How does a small helical protein hold on to a surface that is largely hydrocarbon, yet interrupted by polar and charged groups? That is the problem posed by our target, an HTH iclR-type domain-containing protein from Caulobacteraceae. Its site mixes leucines, isoleucines and phenylalanines with threonines and arginines, and a binder has to cover the former while accommodating the latter.

Here is the target: MSVGDQALEPNEKIAAIVTAELLLRIACSMNKEFGADYNGFIVYLTILATGVGRVFRADGFDPSVDPDLVGLVNAQGISRAGVSRTTGIPKETVRRKVEDLIARGLVRESSKDGSLKPNFEAPAPNFTDHIARNTISIRRFAHELRRHAGMEF

And here is our starting binder, 69 residues in three helices: MTLKEILKEVQDVRDNLDKYKTLVELLKALLKLIKESEKIPFNSSTKIPRSYFNAEVALAIISFLNSKQ

Predicted structure:
């Protein structure tokens, strides 16, 4: 009804809080690499997810054969404009963050079309630890949504 | 679900964000996939695909919050 549409219901408020907690935990898990530069973190995450995620959708990709290397080397990148559209971060801010990420060796830019890819040959320190912690955070997020916001599968 | 199917599904969620009217609707779709992902062991052959899954979940939420539904 229209009343519910104008104000958040209690389960929606709790879901929003639990969601904010998840995003904070993920951002903080990268704190050694990004510190207080959460725009830099979000830009990096977008480049990671968008570019390499498309490789997993390509026919013929088999993560059991060589999940670390071959598909990632050949992954399509994302443009700075694509990052800006995805994140809502202004283009000039994205440009500055991308310059920093390239200078730090976390991102590579294609000389062919300027597209951006993660640099997995020089990954962030403790990469495995970051994956493990984020996996735990996502599981806790799902548990908290079920327990505190009344969301079940 | 296989790991490949789970990754396809989470990418489809992010590619079709306009079909979700509220955050709760999006989270329900993601919760289904998170539950399926818990069935897959965490080891050296799955850690990179799991990193992609984790990033897709976070990015779907971020992208939804940035969009106007």
């Amino acid at each position: 009804m229209s009343v519910g549409d104008q104000a958040l219901e209690p389960n929606e408020k709790i879901a929003a809080i639990v969601t904010a907690e998840l995003l904070l935990r993920i951002a903080c898990s990268m704190n050694k690499e990004f510190g207080a530069d959460y725009n830099g973190f979000i830009v990096y995450l977008t480049i990671l997810a968008t570019g390499v995620g498309r490789v997993f959708r390509a026919d013929g990709f088999d993560p059991s054969v060589d999940p670390d290397l071959v598909g990632l080397v050949n992954a399509q990148g994302i443009s700075r404009a694509g990052v800006s559209r995805t994140t809502g971060i202004p283009k000039e801010t994205v440009r500055r963050k991308v310059e920093d990420l390239i200078a730090r060796g976390l991102v590579r830019e294609s000389s062919k079309d300027g597209s951006l890819k993660p640099n997995f040959e020089a990954p962030a320190p403790n990469f495995t630890d970051h994956i493990a912690r984020n996996t735990i955070s996502i599981r806790r997020f799902a548990h908290e949504l079920r327990r505190h916001a009344g969301m079940e599968f | 679900m296989t790991l490949k199917e789970i990754l396809k599904e989470v990418q489809d969620v992010r590619d079709n964000l306009d079909k979700y009217k509220t955050l709760v609707e999006l989270l329900k779709a993601l919760l289904k996939l998170i539950k399926e992902s818990e069935k897959i062991p965490f080891n050296s052959s799955t850690k990179i695909p799991r990193s992609y899954f984790n990033a897709e979940v976070a990015l779907a939420i971020i992208s939804f919050l940035n969009s106007k539904q």

Every structure and binding effect we discuss is a prediction from computer-built interfaces, with nothing measured. Each round changes the best design so far, which we call the template, and is judged against it.

## Round 1: E38Y+L59S

Binder E38, on helix 2, rests against target R139, while binder L59, on helix 3, lies on target T46. We swap in an aromatic ring and a small hydroxyl side chain.

The pair is predicted to be severely damaging, and we keep the starting design. No reliable bound arrangement emerges. Losing an acid beside an arginine could matter, as could losing the leucine's bulk, but we cannot separate the two.

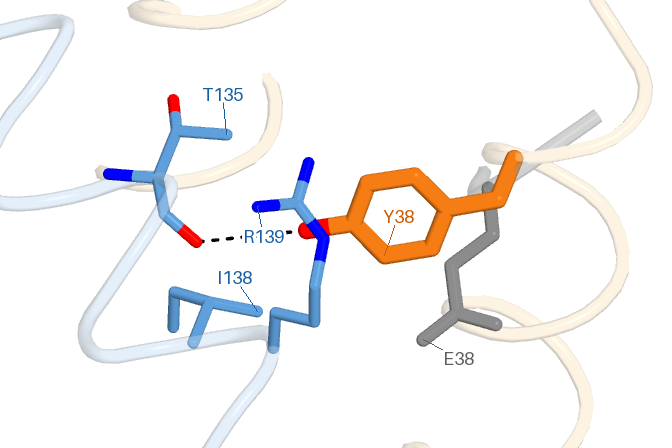
E38Y near target T135, I138 and R139, with the old side chain gray, the new one orange and target residues blue. These views use one predicted model apiece and draw its polar contacts as dashes; only those that persist from model to model count as bonds in the text.

## Round 2: R50Y

On binder helix 3, R50 leans against target T135. Tyrosine replaces its flexible, charged side chain with a neutral ring.

This change is computed to be favorable, and it enters the template. Y50 still covers T135 and adds a hydrogen bond to target R139, while a few packing contacts come and go elsewhere. The likely benefit is that a positive charge near the target's arginine gives way to a hydroxyl that can partner it.

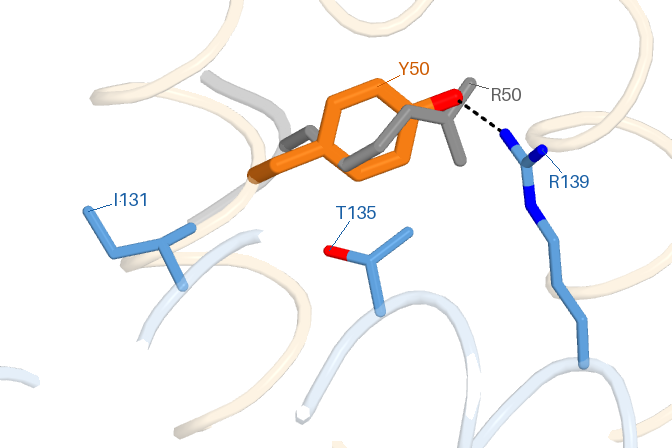
R50Y beside target I131, T135 and R139.

## Round 3: N54Q

Binder N54, on helix 3, hydrogen-bonds to target T135 and the backbone of I131, and sits against N134 and I138. Glutamine offers the same amide, one carbon farther out.

We get a much poorer predicted binder, so N54 stays. Surprisingly, Q54 keeps all those contacts. Elsewhere some are gained and others lost, including the packing of binder Y50 on target T135. Perhaps the longer side chain can place its amide only by nudging its neighbors out of position.

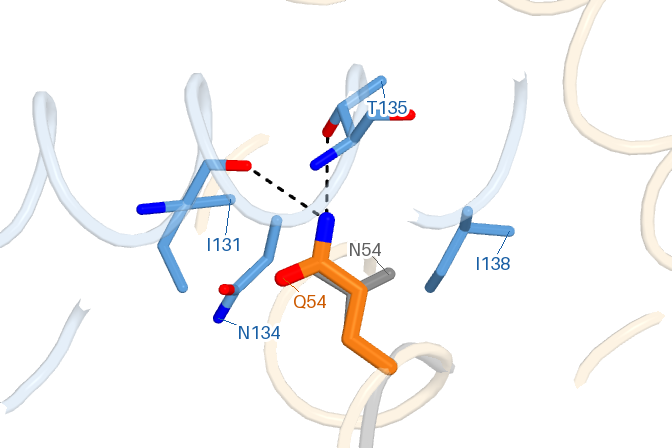
N54Q among target I131, N134, T135 and I138.

## Round 4: V24G+L27F

Now to binder helix 2, where V24 touches target E12 and M151, and L27 nestles against F141, L145 and M151. One side chain disappears and the other grows.

Together they are predicted to destabilize the complex greatly, and neither is kept. G24 makes no lasting contact, and F27 reaches target T19 while retaining F141 and L145. Both positions let go of M151, as does binder K28. Uncovering that methionine may be costly, and glycine also tends to loosen a helix.

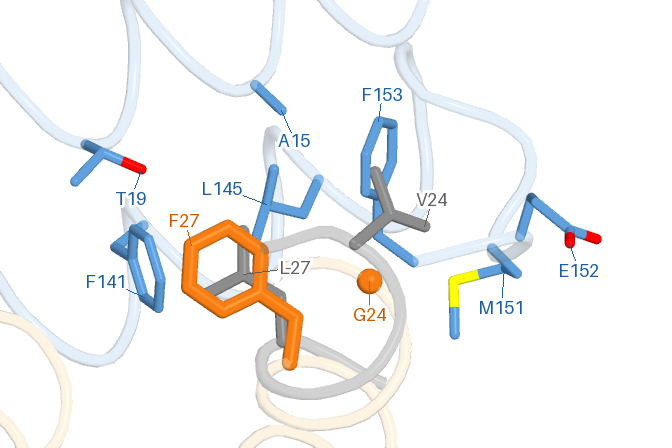
L27F and V24G near target T19, F141, L145 and M151.

## Round 5: T22Y+L59M

Binder T22, in the loop before helix 2, only grazes target E12. Binder L59 lies against target L45 and A49 in this template.

The variant is expected to be a far weaker binder, and we set it aside. The prediction settles on no dependable placement, leaving no contacts to interpret. Both replacements of L59 so far have fared badly, but each came with another change, so the leucine's importance remains a suspicion.

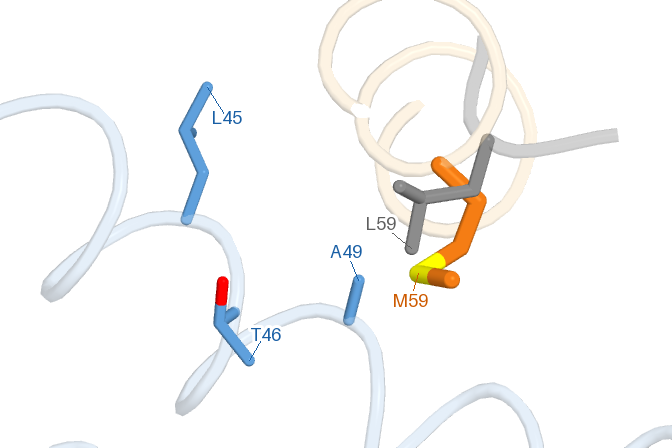
L59M beside target L45, T46 and A49.

## Round 6: F42W+A55G

From the loop between binder helices 2 and 3, F42 covers target I131 and A132. Binder A55, on helix 3, touches target L48.

The combination is computed to be strongly unfavorable, so the template stands. W42 meets the same partners, while G55 only skims target L45 and A49. Binder K47, Y50 and N54 each lose some packing. A bulkier ring or a more flexible helix could plausibly unsettle this stretch.

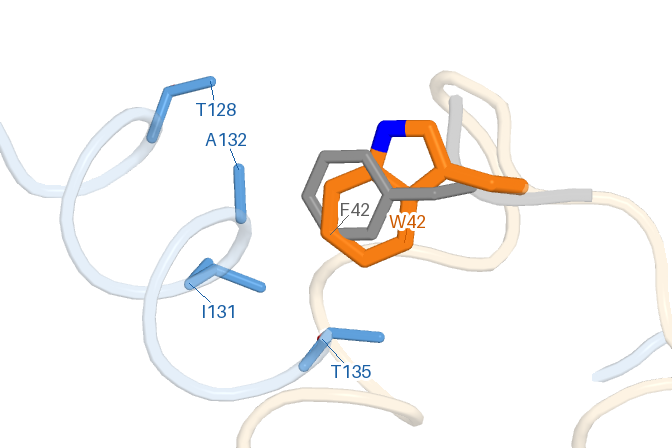
F42W with target T128, I131, A132 and T135.

## Round 7: I34A+E38D

Here we shorten two side chains on binder helix 2. I34 fits against target I138, F141 and A142, and E38 meets target R139.

The predicted damage is large, and both changes are dropped. No trustworthy complex is found. Alanine probably leaves the hydrophobic patch underfilled, and aspartate has less reach than glutamate, though either could be responsible.

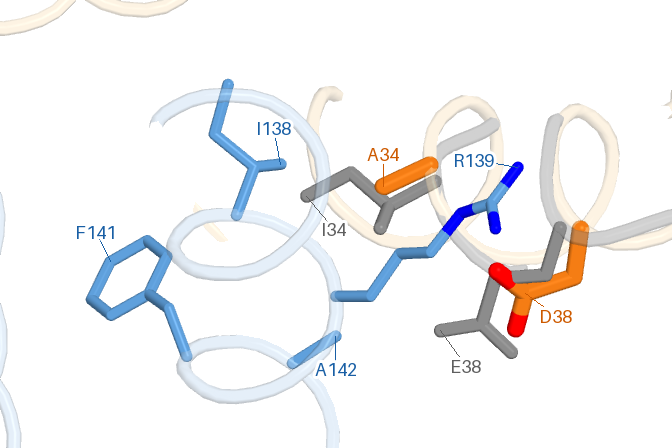
I34A and E38D facing target I138, R139, F141 and A142.

## Round 8: N54H

We return to binder N54, with its hydrogen bonds to target I131 and T135 and its packing on N134 and I138. Histidine can also donate and accept hydrogen bonds, from a ring.

This is a far poorer predicted binder, with no convincing bound position, and N54 remains. Taken with glutamine, it suggests that hydrogen-bonding ability is insufficient here without the right size and geometry.

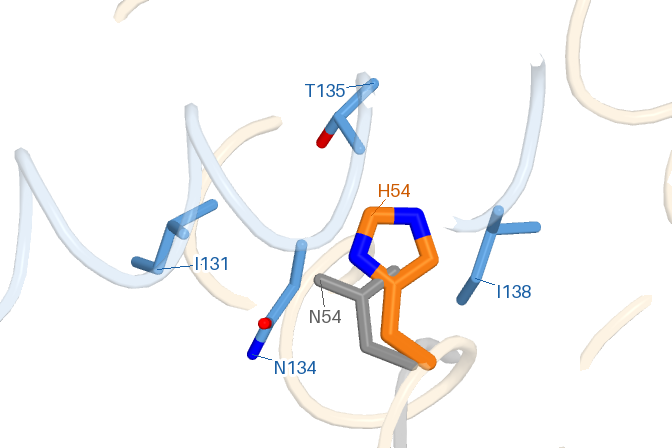
N54H among target I131, N134, T135 and I138.

## Round 9: D15E+K47I

Binder D15, on helix 1, pairs with target R57 in the starting design but has no persistent partner in the current template. Binder K47, on helix 3, touches and hydrogen-bonds to target T128.

These changes are predicted to be highly advantageous, and both join the template. E15 makes a salt bridge to R57, presumably helped by its extra length. I47 gives up the hydrogen bond and spreads over target F127, T128 and I131, a mostly nonpolar patch that should suit a branched hydrocarbon. Binder E56 also comes against target A49. The credit belongs to the pair, since neither is tested alone.

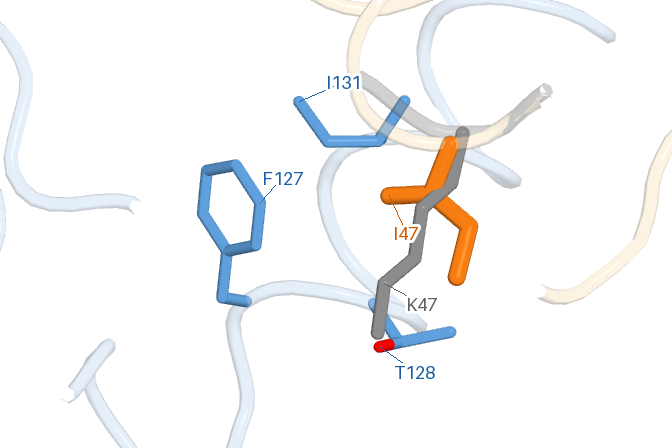
K47I against target F127, T128 and I131.

## Round 10: N54F

What happens if binder N54 loses its polar group altogether? It still bonds to target I131 and T135 and touches N134 and I138, and now we substitute phenylalanine.

The change is computed to be unfavorable, and we keep asparagine. F54 loses the hydrogen bonds, retains N134 and I138, and reaches target I26 and L45. The added hydrophobic contact may partly compensate, but all three larger residues fall short, which points to a compact amide as the best fit.

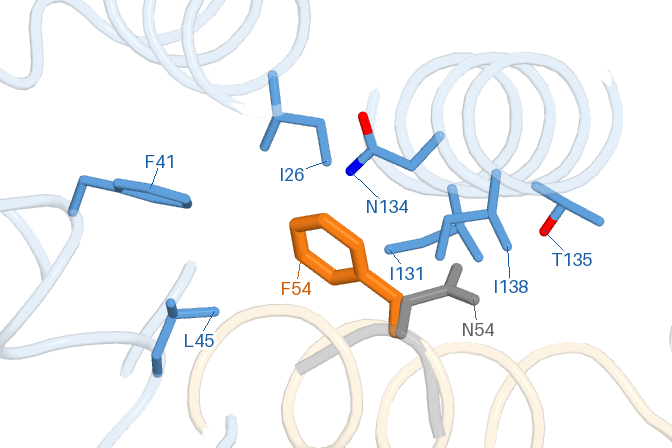
N54F with target I26, L45, I131, N134, T135 and I138.

## Round 11: S37K

Binder S37, on helix 2, just brushes target R139. Lysine brings length and a positive charge.

It is predicted to destabilize the complex substantially, so serine stays. K37 scarcely reaches target T135. Meanwhile, binder Y50 loses its hydrogen bond to target R139, and binder V57 leaves target I138. A long side chain may disturb the arrangement around that arginine, with like charges possibly adding to the cost.

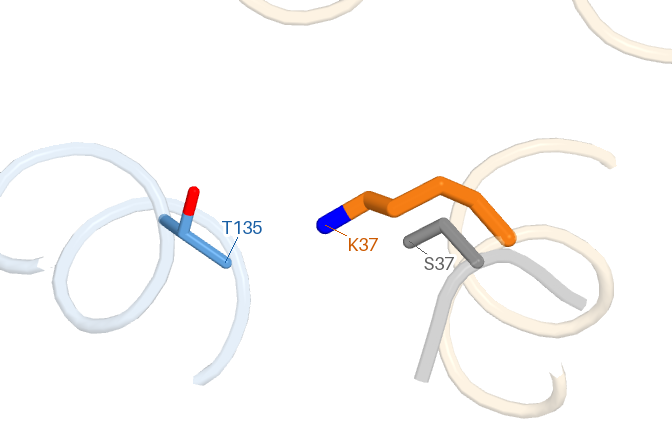
S37K near target T135.

## Round 12: K4E+E56R

Next we reverse two charges. On binder helix 1, K4 lies along target P63 and L69 and hydrogen-bonds to the backbone of D66. On helix 3, binder E56 touches target A49.

We expect a weaker binder from this pair, and the template is unchanged. R56 finds target V52, touching it and bonding to its backbone, but E4 has no stable contact. Glutamate cannot donate lysine's hydrogen bond and may be repelled by this acidic target loop, a loss that could outweigh anything R56 adds.

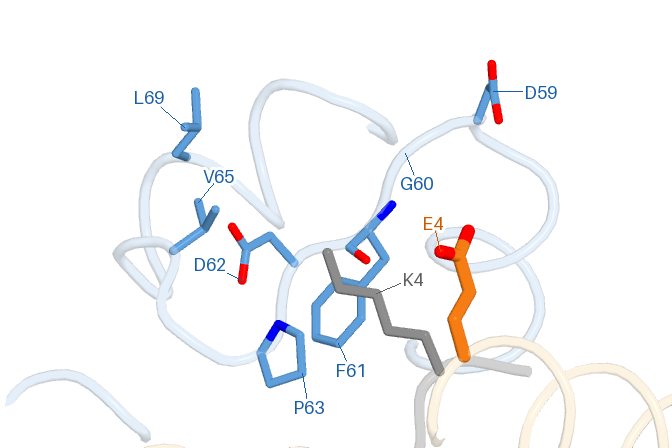
K4E beside the target loop carrying D59, D62, P63 and L69.

## Round 13: L31K

Binder L31, on helix 2, is surrounded by target A142, L145, M151 and F153. Lysine keeps a hydrocarbon stem but ends in a charge.

The substitution is predicted to be damaging, and leucine is retained. K31 loses L145, keeps the other partners, meets target R146 and hydrogen-bonds to the backbone of M151. That bond apparently cannot repay the cost of putting a charge among nonpolar groups and beside an arginine.

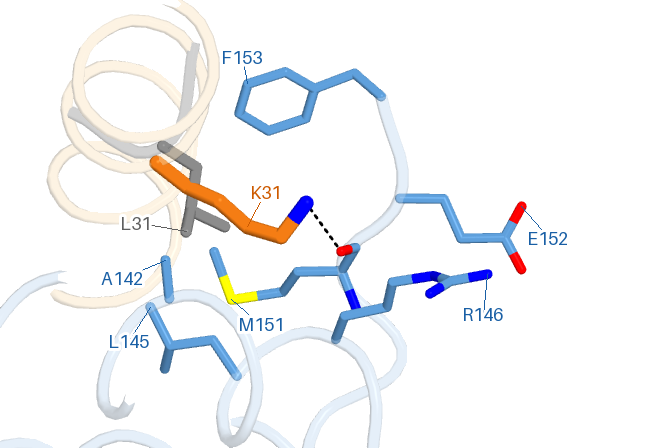
L31K among target A142, L145, R146, M151 and F153.

## Round 14: T22L+L27I

Binder T22 makes only glancing contact with target E12, while binder L27 now rests on target L145 and M151. We make the first hydrophobic and move the branch point of the second.

The result is computed to be very unfavorable, and we discard it. L22 holds no steady contact, I27 touches target F141 and M151, and the whole binder shifts. Helix 1 loses contacts with target P63 and F56, along with the R57 salt bridge. Isoleucine's shape may seat helix 2 differently, although the loop change could also cause the movement.

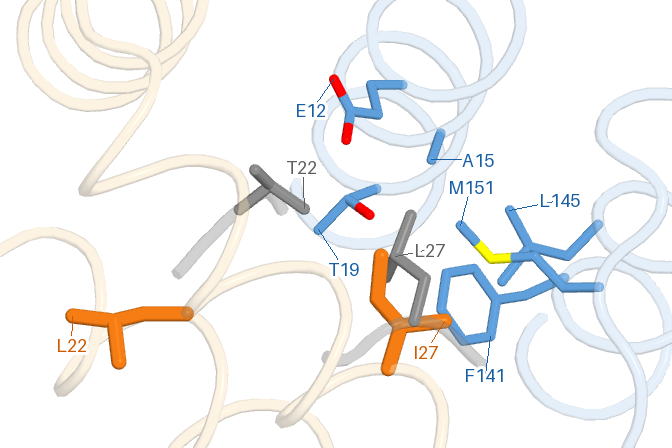
L27I and T22L near target E12, F141, L145 and M151.

## Round 15: L7A+E56L

On binder helix 1, L7 sits against target F56. On helix 3, binder E56 touches target A49.

The pair is predicted to be tolerated, with essentially no difference, so we keep the existing template. A7 still reaches target F56, and binder L56 covers target A49 and V52. Both positions may be permissive, or a loss at one may cancel a gain at the other.

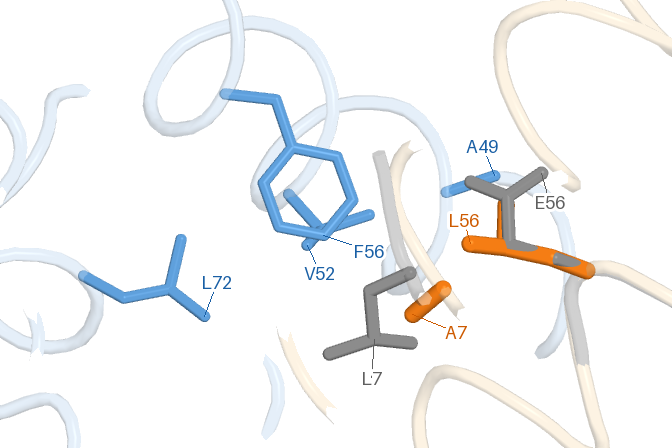
E56L and L7A with target A49, V52 and F56.

## Round 16: S37E

Back at binder S37, which lightly touches target R139, we try a negative charge.

This gives a poorer predicted binder and is not adopted. E37 does form a salt bridge with R139, so the contacts alone do not explain the loss. Lysine fares worse still, which fits some role for charge, but both results suggest that this spot prefers a small side chain.

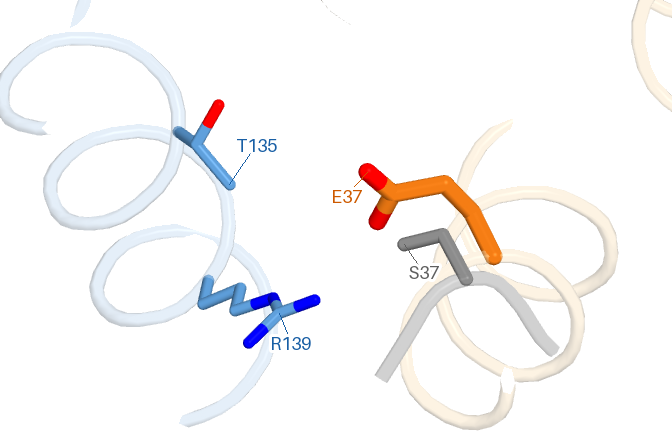
S37E beside target T135 and R139.

## What the target asks of a binder

The best design carries D15E+K47I+R50Y. It has a confidently modelled interface and is expected to be a much stronger binder than the start.

Its sequence is: MTLKEILKEVQDVRENLDKYKTLVELLKALLKLIKESEKIPFNSSTIIPYSYFNAEVALAIISFLNSKQ

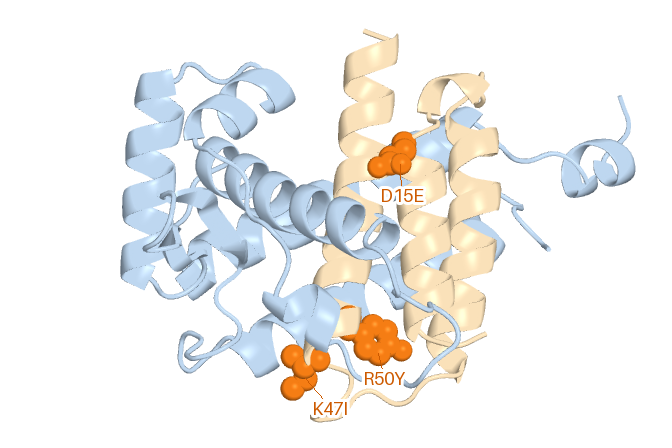
The final complex, with the target pale blue, the binder pale orange and side chains that differ from the start as orange spheres.

The predictions favor nonpolar side chains on binder helix 2, with L27, L31 and I34 covering the target patch of I138, F141, A142, L145 and M151. The evidence is most direct for L31, since the others change only in pairs. Binder F42 and I47 extend that coverage around target I131, and L59, I61 and I62 continue it along helix 3.

Among polar groups, the predictions favor a compact asparagine at binder position 54, bonded to target I131 and T135, and a tyrosine at 50, bonded to target R139. On helix 1, the best design uses E15 to reach target R57 and K4 to hold the backbone of target D66.

They argue against larger residues at 54, a lysine at 31, long charged side chains at 37 and, less certainly, glycines in the contacting helices. A new salt bridge or hydrogen bond does not guarantee better predicted binding here: the side chain that makes it must also suit its surroundings.